# A minibinder at the helix and strands of an acylphosphatase

A phenylalanine near the target's N-terminus stood out at this site, its ring surrounded by side chains from across the binder. The target was an acylphosphatase from Carnobacteriaceae, and the binder was a three-helix protein of 76 residues.

Target sequence: MNNFFSQIKSLFNGDSQKEVAPVSSSTTTPMNEPTNLNVKKVRLIVEGRVQGVGFRYTTKQVADRIGVYGIVRNENDGSVYIEVNGDPKKVDDFIEEIRHSPSPSGKVDHVTLEEDASIEERVKFSITN

Starting binder: SRRRRLRRLLRRLIELAADLGYDITKKEYREMERMADRFAEEASEERYERVMQTLRNMIEEYERQVKALKAAEANQ

In silico complex, binder last:
């Protein structure tokens, strides 16, 4: 449940949120456009000593410094999951920093990379446990 | 103008929400901007001012939470 977005909707609508059944429309439009907006979207699955060592925090610091957006979270299997979007060169720089562990206490053993146009764009980089 | 003042508070609140770990997509961000613009155009002066004050209060609370979060992270 996304309390923030719902709170903002409720605030501007003036009443309690009682939209019980918005028409569910599945995404019917292929997504579509290969964009000429120069946005690269990548999923990273990072394996190694990457939980409990400040990895997510330092990853966010790197993202904010470089100027890329997305999310990072711990996964139950011990890996760290990242989605990142931004300028292609900045995304590549971000990935390279991740490969070498942004955390001095961490160690990256392997990074699985996948470009994926279906990744939602974000305007900030967040730790989303 | 009402629109610009409201958007400024909304943007600040979204920045803080992201620091607190909310996942806010670009689509959600733009939808909140559209709702804010419509609200600024349609709301009575009384309702507009109440919402502006509510946003300021939320910003202050989120700023306290972010500060506490960053202090806790500094102990790592």
């Amino acid at each position: 449940m996304n309390n923030f977005f719902s709170q903002i909707k409720s605030l501007f609508n003036g009443d309690s949120q009682k939209e019980v059944a918005p028409v569910s429309s599945s995404t019917t439009t292929p997504m579509n456009e290969p964009t000429n907006l120069n946005v690269k979207k990548v999923r990273l699955i990072v394996e190694g000593r990457v939980q409990g060592v400040g990895f997510r925090y330092t990853t966010k610091q790197v993202a904010d410094r470089i100027g890329v957006y997305g999310i990072v979270r711990n996964e139950n299997d011990g890996s760290v999951y990242i989605e990142v979007n931004g300028d292609p060169k900045k995304v590549d720089d971000f990935i390279e920093e991740i490969r070498h562990s942004p955390s001095p206490s961490g160690k990256v053993d392997h990074v699985t990379l996948e470009e994926d146009a279906s990744i939602e764009e974000r305007v900030k980089f967040s730790i989303t446990n | 103008s009402r629109r610009r003042r409201l958007r400024r508070l909304l943007r600040r609140l979204i920045e803080l929400a992201a620091d607190l770990g909310y996942d806010i997509t670009k689509k959600e961000y733009r939808e909140m901007e559209r709702m804010a613009d419509r609200f600024a155009e349609e709301a009575s002066e009384e309702r507009y001012e109440r919402v502006m004050q509510t946003l300021r209060n939320m910003i202050e609370e989120y700023e306290r939470q972010v500060k506490a979060l960053k202090a806790a992270e500094a102990n790592q």

All structures and outcomes here came from computational prediction, and real binding may differ.

That phenylalanine, Phe4, shared a target helix with Phe5, Ile8, Leu11 and Phe12. Nearby, the binder's first loop lay along target residues Glu120 to Ser126. Each step changed the binder and was compared with the running best, initially the starting design.

## The target helix and the neighbouring strand

Step 1 changed lysine 27 to aspartate, alanine 36 to arginine and arginine 47 to histidine, and predicted affinity was far lower. No reliable complex emerged. Binder Ala36 had rested against target Phe12, where a long, charged arginine may fit poorly, and binder Arg47 had hydrogen-bonded to the target's Leu11 backbone.

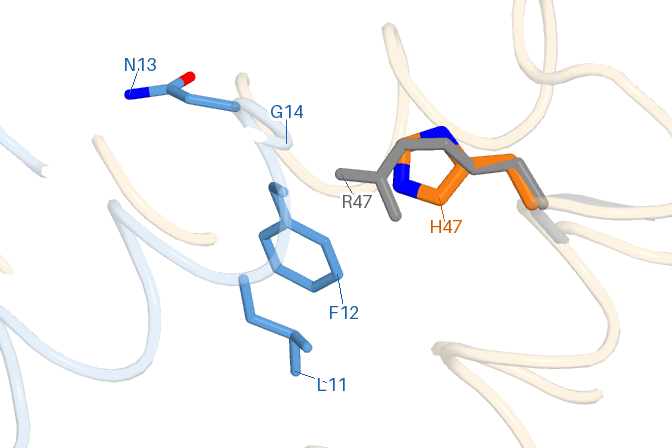
Arginine 47 to histidine, overlaid on the earlier pose near target Leu11 and Phe12, with the old side chain gray, the new one orange and target residues blue. Throughout, dashed lines are the polar contacts of just the one model drawn; some don't hold up in repeat predictions, and the text doesn't count them.

Step 2, tyrosine 22 to aspartate with lysine 26 to valine, was far inferior by the score. The binder shifted. Its residue 22 still touched target Phe4 but lost a backbone hydrogen bond to target Ser126, while residue 26 let go of target Glu121 and Val123. Weaker anchoring along the strand was a plausible cause.

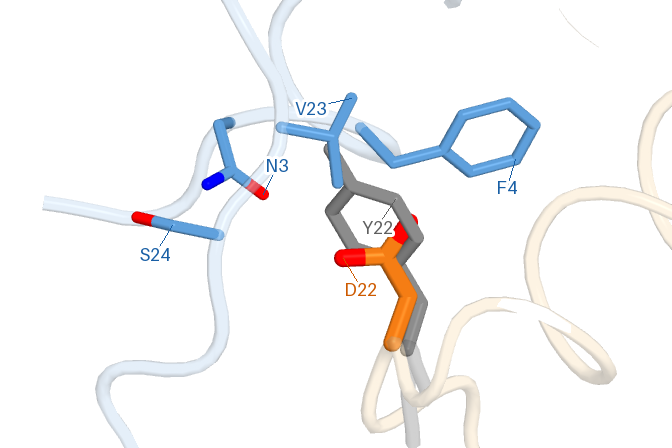
Tyrosine 22 to aspartate near target Asn3 and Phe4, with the old binder overlaid on the new pose.

Step 3 combined leucine 6 to alanine, tyrosine 22 to glutamine, aspartate 23 to glycine and leucine 55 to methionine. Predicted affinity was about the same, and the starting design stayed. Binder Ala6 lost target Phe12, and Gly23 gave up a salt bridge to target Arg122. Perhaps in compensation, binder Met55 reached Phe12, while Gln22 kept the Ser126 bond and added one to the target's Phe4 backbone.

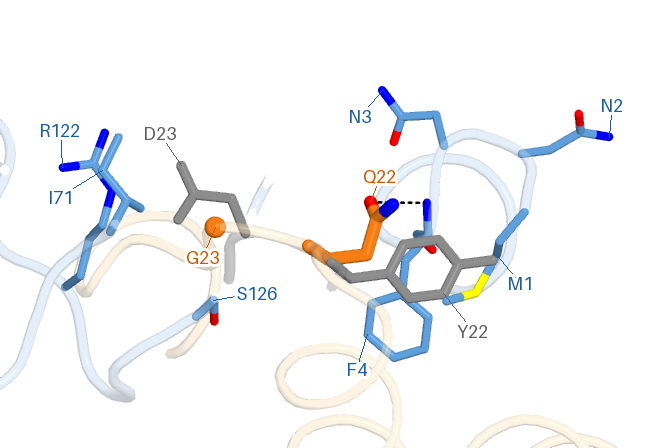
Tyrosine 22 to glutamine and aspartate 23 to glycine, with target Phe4, Arg122 and Ser126.

Step 4 changed glutamate 31 to valine, methionine 35 to phenylalanine, valine 51 to tyrosine and glutamate 73 to methionine. The variant was predicted to bind far worse and had no dependable placement. Binder Met35 and Val51 had both touched target Phe12, so two rigid rings may have crowded that patch.

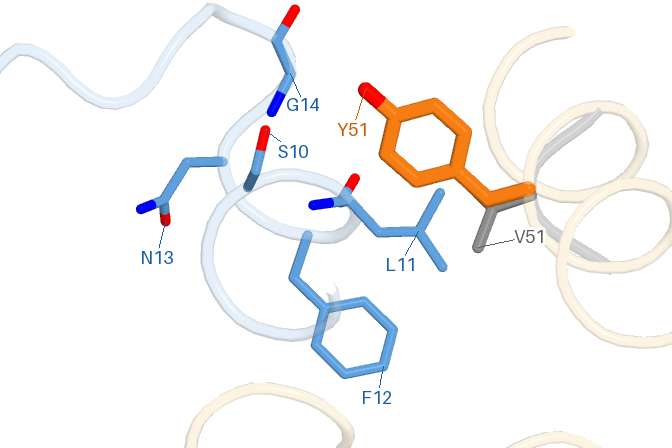
Valine 51 to tyrosine, overlaid on the earlier pose beside target Leu11 and Phe12.

Step 5 paired lysine 26 to valine with glutamate 31 to alanine, proved superior by the score and became the running best. Binder Val26 lost the salt bridge to target Glu121 but kept their backbone hydrogen bond, and Ala31 still touched target Phe5. Binder Ile24 gained a backbone bond to target Val123, suggesting closer pairing with the strand. Valine's acceptance here pointed to Asp22, or the combination, as the trouble in step 2.

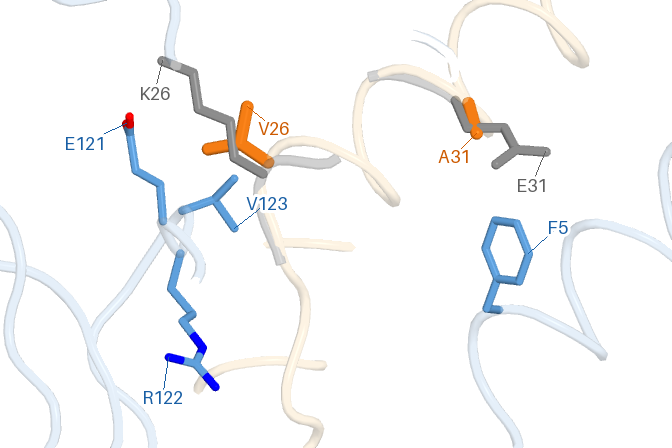
Lysine 26 to valine and glutamate 31 to alanine, with target Phe5, Glu121, Arg122 and Val123.

## Phe12 and the polar rim

With leucine 6 to phenylalanine, alanine 36 to glycine and lysine 70 to glutamate in step 6, predicted affinity was lower. Binder Phe6 kept contact with target Phe12, but Gly36 only grazed it. The binder moved, separating its Leu10 from target Ile8 and its Val51 from Phe12. Glycine lacks alanine's methyl group and destabilizes helices, which may have loosened the packing.

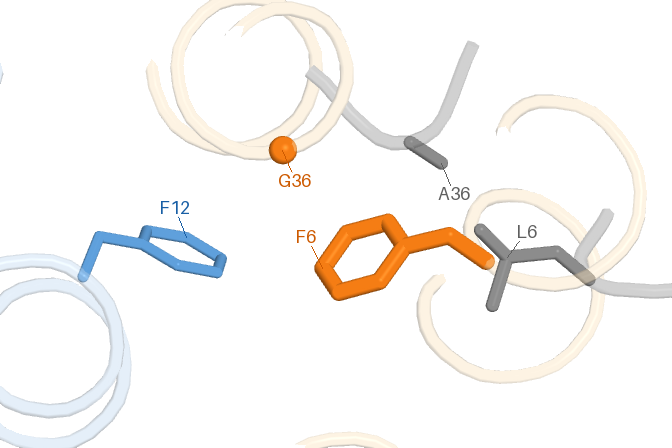
Leucine 6 to phenylalanine and alanine 36 to glycine around target Phe12.

Step 7 changed glutamate 15 to tyrosine, valine 26 to proline, lysine 70 to arginine and glutamate 73 to serine, and was far inferior by the score. In the shifted complex, binder residues 15, 26 and 73 lost target Lys124, Glu121 and Tyr57, respectively. Proline has no backbone NH to donate and may have disrupted the strand pairing.

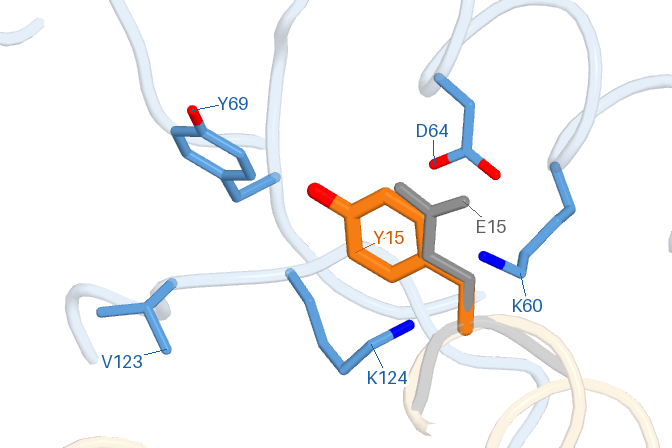
Glutamate 15 to tyrosine near target Tyr69, Val123 and Lys124, with the old binder overlaid on the new pose.

Step 8 tried leucine 6 to phenylalanine, aspartate 23 to glutamate and arginine 34 to histidine, and the design was predicted to bind far worse. Its placement was uncertain. Binder Asp23 had formed a salt bridge with target Arg122; glutamate keeps the charge but extends it, possibly too far.

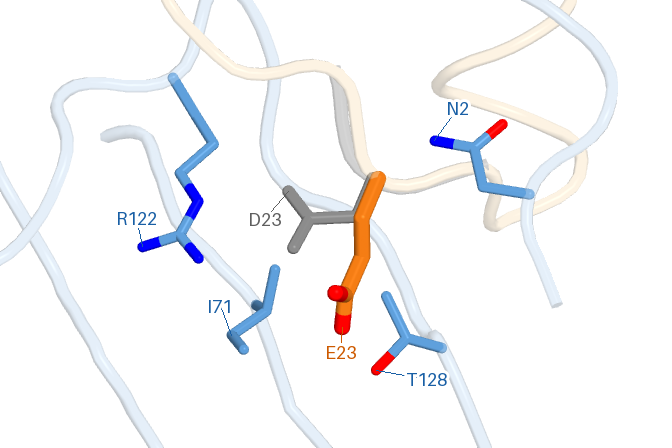
Aspartate 23 to glutamate, overlaid on the earlier pose near target Ile71 and Arg122.

## Phe5, Tyr57 and Ser126

Predicted affinity was higher after step 9, which changed glutamate 28 to arginine, alanine 31 to glutamate and glutamate 73 to isoleucine. All three were carried forward. Binder residues 28 and 31 still touched target Phe5, and residue 73 still touched target Tyr57. Isoleucine offers an aromatic ring a nonpolar partner, but the unchanged contacts left the gain unexplained.

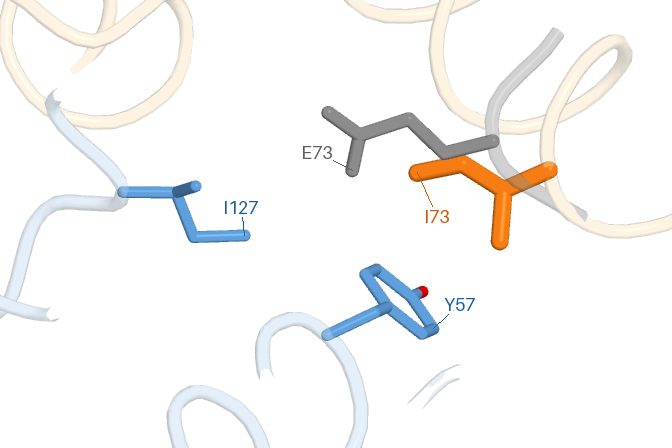
Glutamate 73 to isoleucine beside target Tyr57 and Ile127.

Step 10 brought alanine 18 to serine, tyrosine 22 to glutamate, glutamate 31 to alanine and glutamine 76 to asparagine. Superior by the score, it became the running best. Binder Ala18 had bonded to target Ser126 through its backbone, whereas Ser18, with its hydroxyl, bonded to both Ser126 and the target's Phe125 backbone. This may have helped, though it was not tested alone. Binder Glu22 preserved tyrosine's contacts, Ala31 stayed on target Phe5, and Asn76 had no lasting partner.

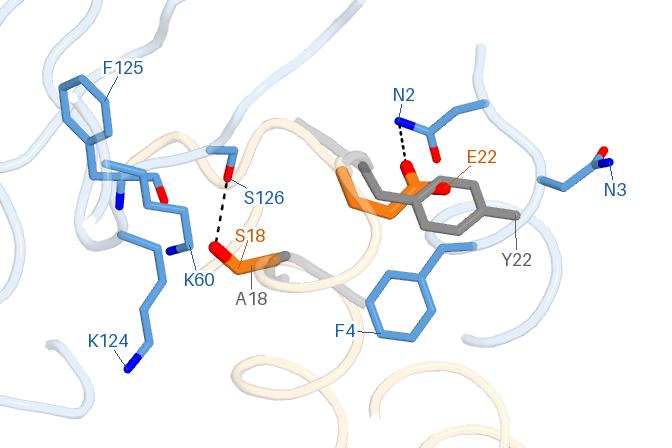
Alanine 18 to serine and tyrosine 22 to glutamate, with target Phe4, Lys124, Phe125 and Ser126.

Step 11 changed glutamate 22 to phenylalanine, valine 26 to lysine, alanine 31 to glutamate and isoleucine 73 to glutamate. It was level by the score and was not kept. Binder Lys26 and Glu31 formed salt bridges with target Glu121 and Lys9, while Phe22 and Glu73 retained their predecessors' contacts. Exposed salt bridges compete with water, which may explain the lack of net gain.

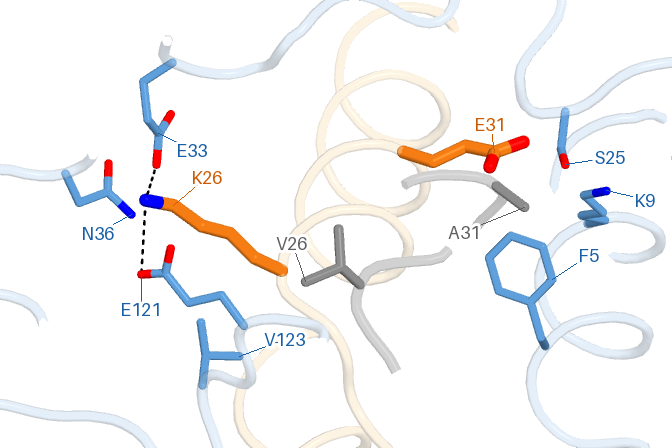
Valine 26 to lysine and alanine 31 to glutamate, with target Phe5, Lys9, Glu121 and Val123.

## Arg122 and the hydrophobic face

Step 12 combined isoleucine 14 to alanine, aspartate 23 to glutamate, arginine 34 to tyrosine and leucine 55 to arginine. Predicted affinity was far lower, with no trustworthy complex. Binder Ile14 had covered target Phe4, and Leu55 had met target Leu11. Shrinking one and charging the other probably weakened this greasy surface.

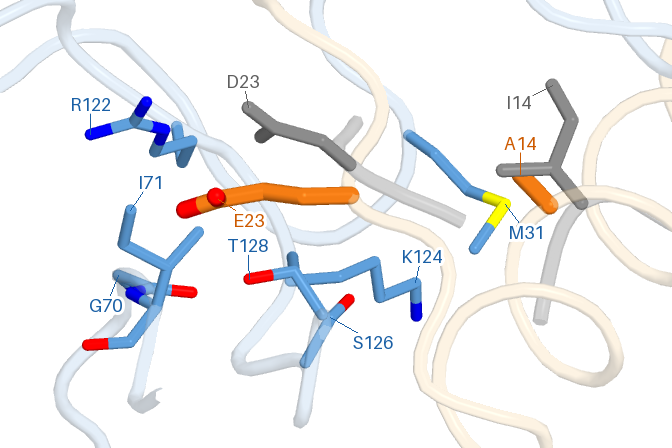
Aspartate 23 to glutamate and isoleucine 14 to alanine, overlaid on the earlier pose near target Ile71, Arg122 and Lys124.

Step 13, with aspartate 23 to glycine, lysine 70 to alanine and isoleucine 73 to aspartate, was predicted to bind worse. Binder Asp73 still touched target Tyr57, but Gly23 lost the salt bridge to target Arg122. The binder shifted, and its Ser18 traded the bonds from step 10 for a backbone bond to target Ser126.

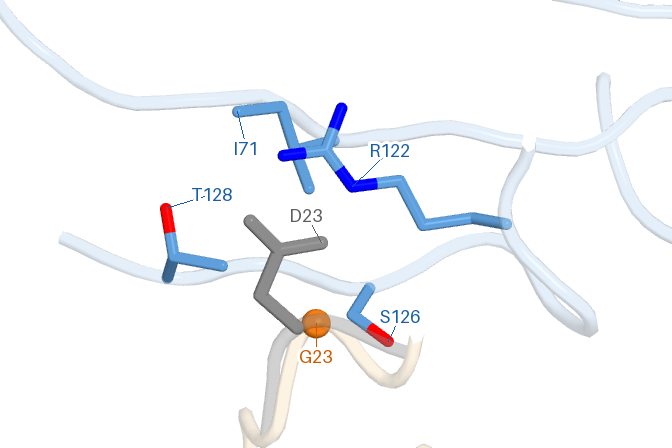
Aspartate 23 to glycine, with target Ile71, Arg122, Ser126 and Thr128.

Step 14 changed arginine 28 to leucine, tyrosine 29 to phenylalanine, methionine 32 to tyrosine and arginine 38 to phenylalanine, and was far inferior by the score. No convincing arrangement was found. Flexible binder Met32 had nestled among target Phe4, Phe5 and Ile8, where a rigid tyrosine may not have fitted.

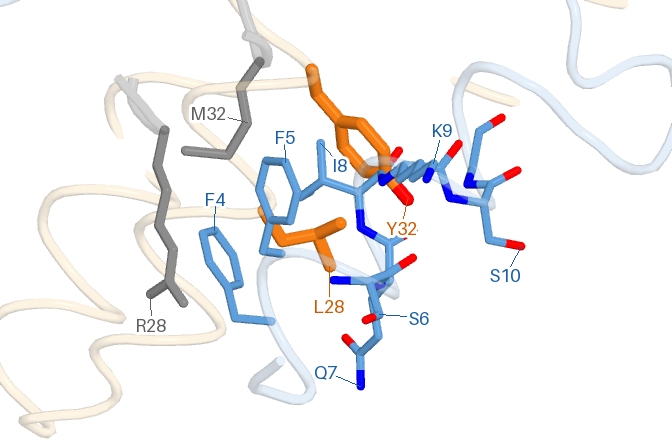
Methionine 32 to tyrosine and arginine 28 to leucine, overlaid on the earlier pose near target Phe4, Phe5 and Ile8.

In step 15, leucine 6 to isoleucine, alanine 17 to proline, phenylalanine 39 to glutamate and leucine 55 to valine left predicted affinity far lower. The binder could not be placed reliably. Proline may have broken its first helix beside target Phe4, and glutamate removed a ring that had rested on target Phe12.

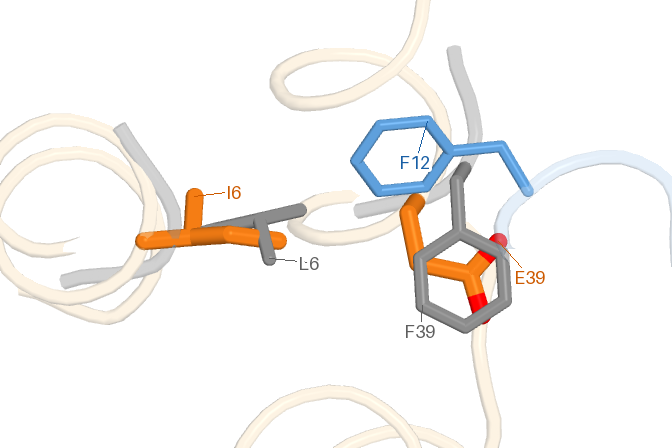
Leucine 6 to isoleucine and phenylalanine 39 to glutamate, with target Phe12.

Step 16 changed aspartate 23 to phenylalanine, tyrosine 29 to aspartate, arginine 30 to histidine and leucine 55 to tryptophan. This design was predicted to bind far worse, again without a credible complex. It removed the acid facing target Arg122, put a charge where a ring had met target Val123, and added bulk by target Leu11; any of these could have contributed.

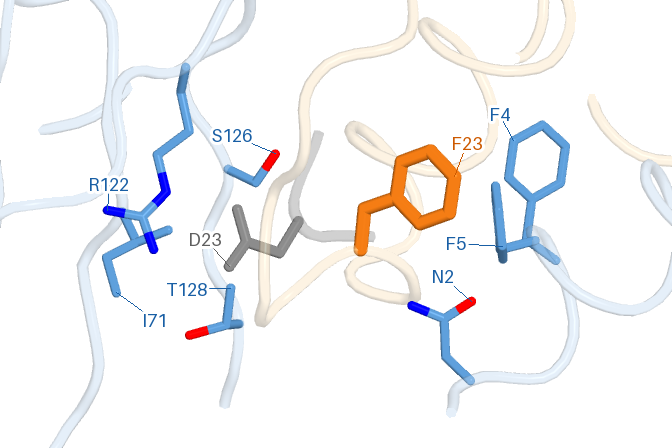
Aspartate 23 to phenylalanine, overlaid on the earlier pose near target Ile71, Arg122 and Ser126.

Step 17, aspartate 23 to glycine with arginine 28 to glutamate, was inferior by the score. Binder Glu28 kept target Phe5 and gained a hydrogen bond to target Asn2. As in step 13, however, the Arg122 salt bridge vanished, the binder shifted and its Ser18 bonds rearranged. Since glycine was tolerated in step 3, Asp23 may have mattered more once Ser18 was present.

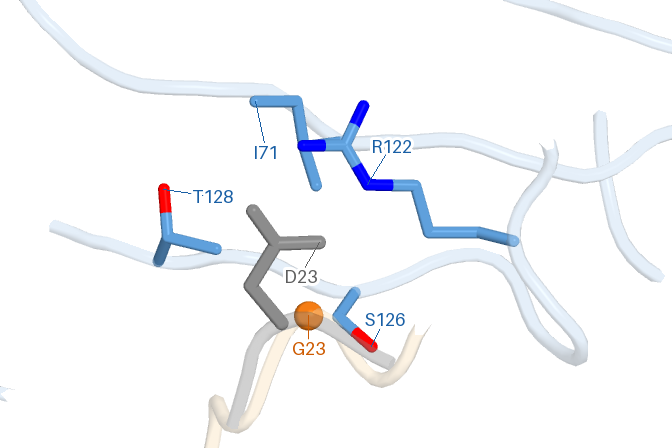
Aspartate 23 to glycine beside target Ile71, Arg122 and Ser126.

## The whole interface

The overall best came from step 10. It was predicted to bind far better than the start, with a confidently modelled interface, and carried Ser18, Glu22, Val26, Arg28, Ala31, Ile73 and Asn76.

Final binder: SRRRRLRRLLRRLIELASDLGEDITVKRYRAMERMADRFAEEASEERYERVMQTLRNMIEEYERQVKALKAAIANN

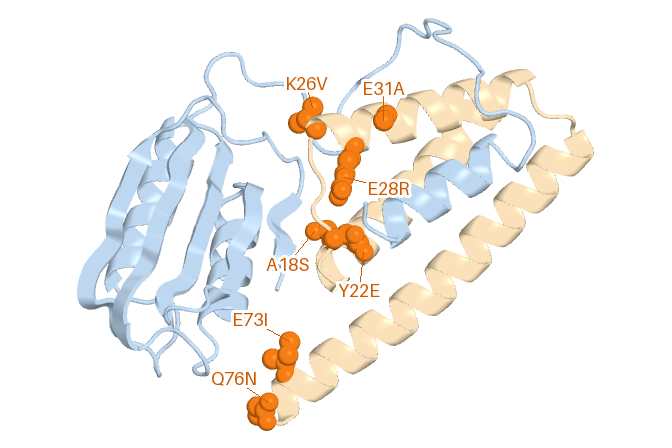
The final complex, with the target pale blue, the binder pale orange and side chains that differ from the start as orange spheres.

The predictions favored a nonpolar cradle for the target helix: binder Leu13, Ile14, Ala17, Met32 and Tyr62 around Phe4, Leu10 against Ile8, and Met35, Ala36, Phe39, Val51 and Leu55 over Leu11 and Phe12. Along the target strand, they favored backbone hydrogen bonds from binder residues 22, 24 and 26, a small hydroxyl at 18, and aspartate at 23 facing Arg122. Binder position 22 accepted tyrosine, phenylalanine, glutamine or glutamate, and positions 26, 31 and 73 took either nonpolar or charged residues.

Because changes came in groups, the cautions remained inferences. The predictions argued against new charges or bulky rings within the cradle, proline at binder positions 17 or 26, aspartate at 22, and replacing Asp23.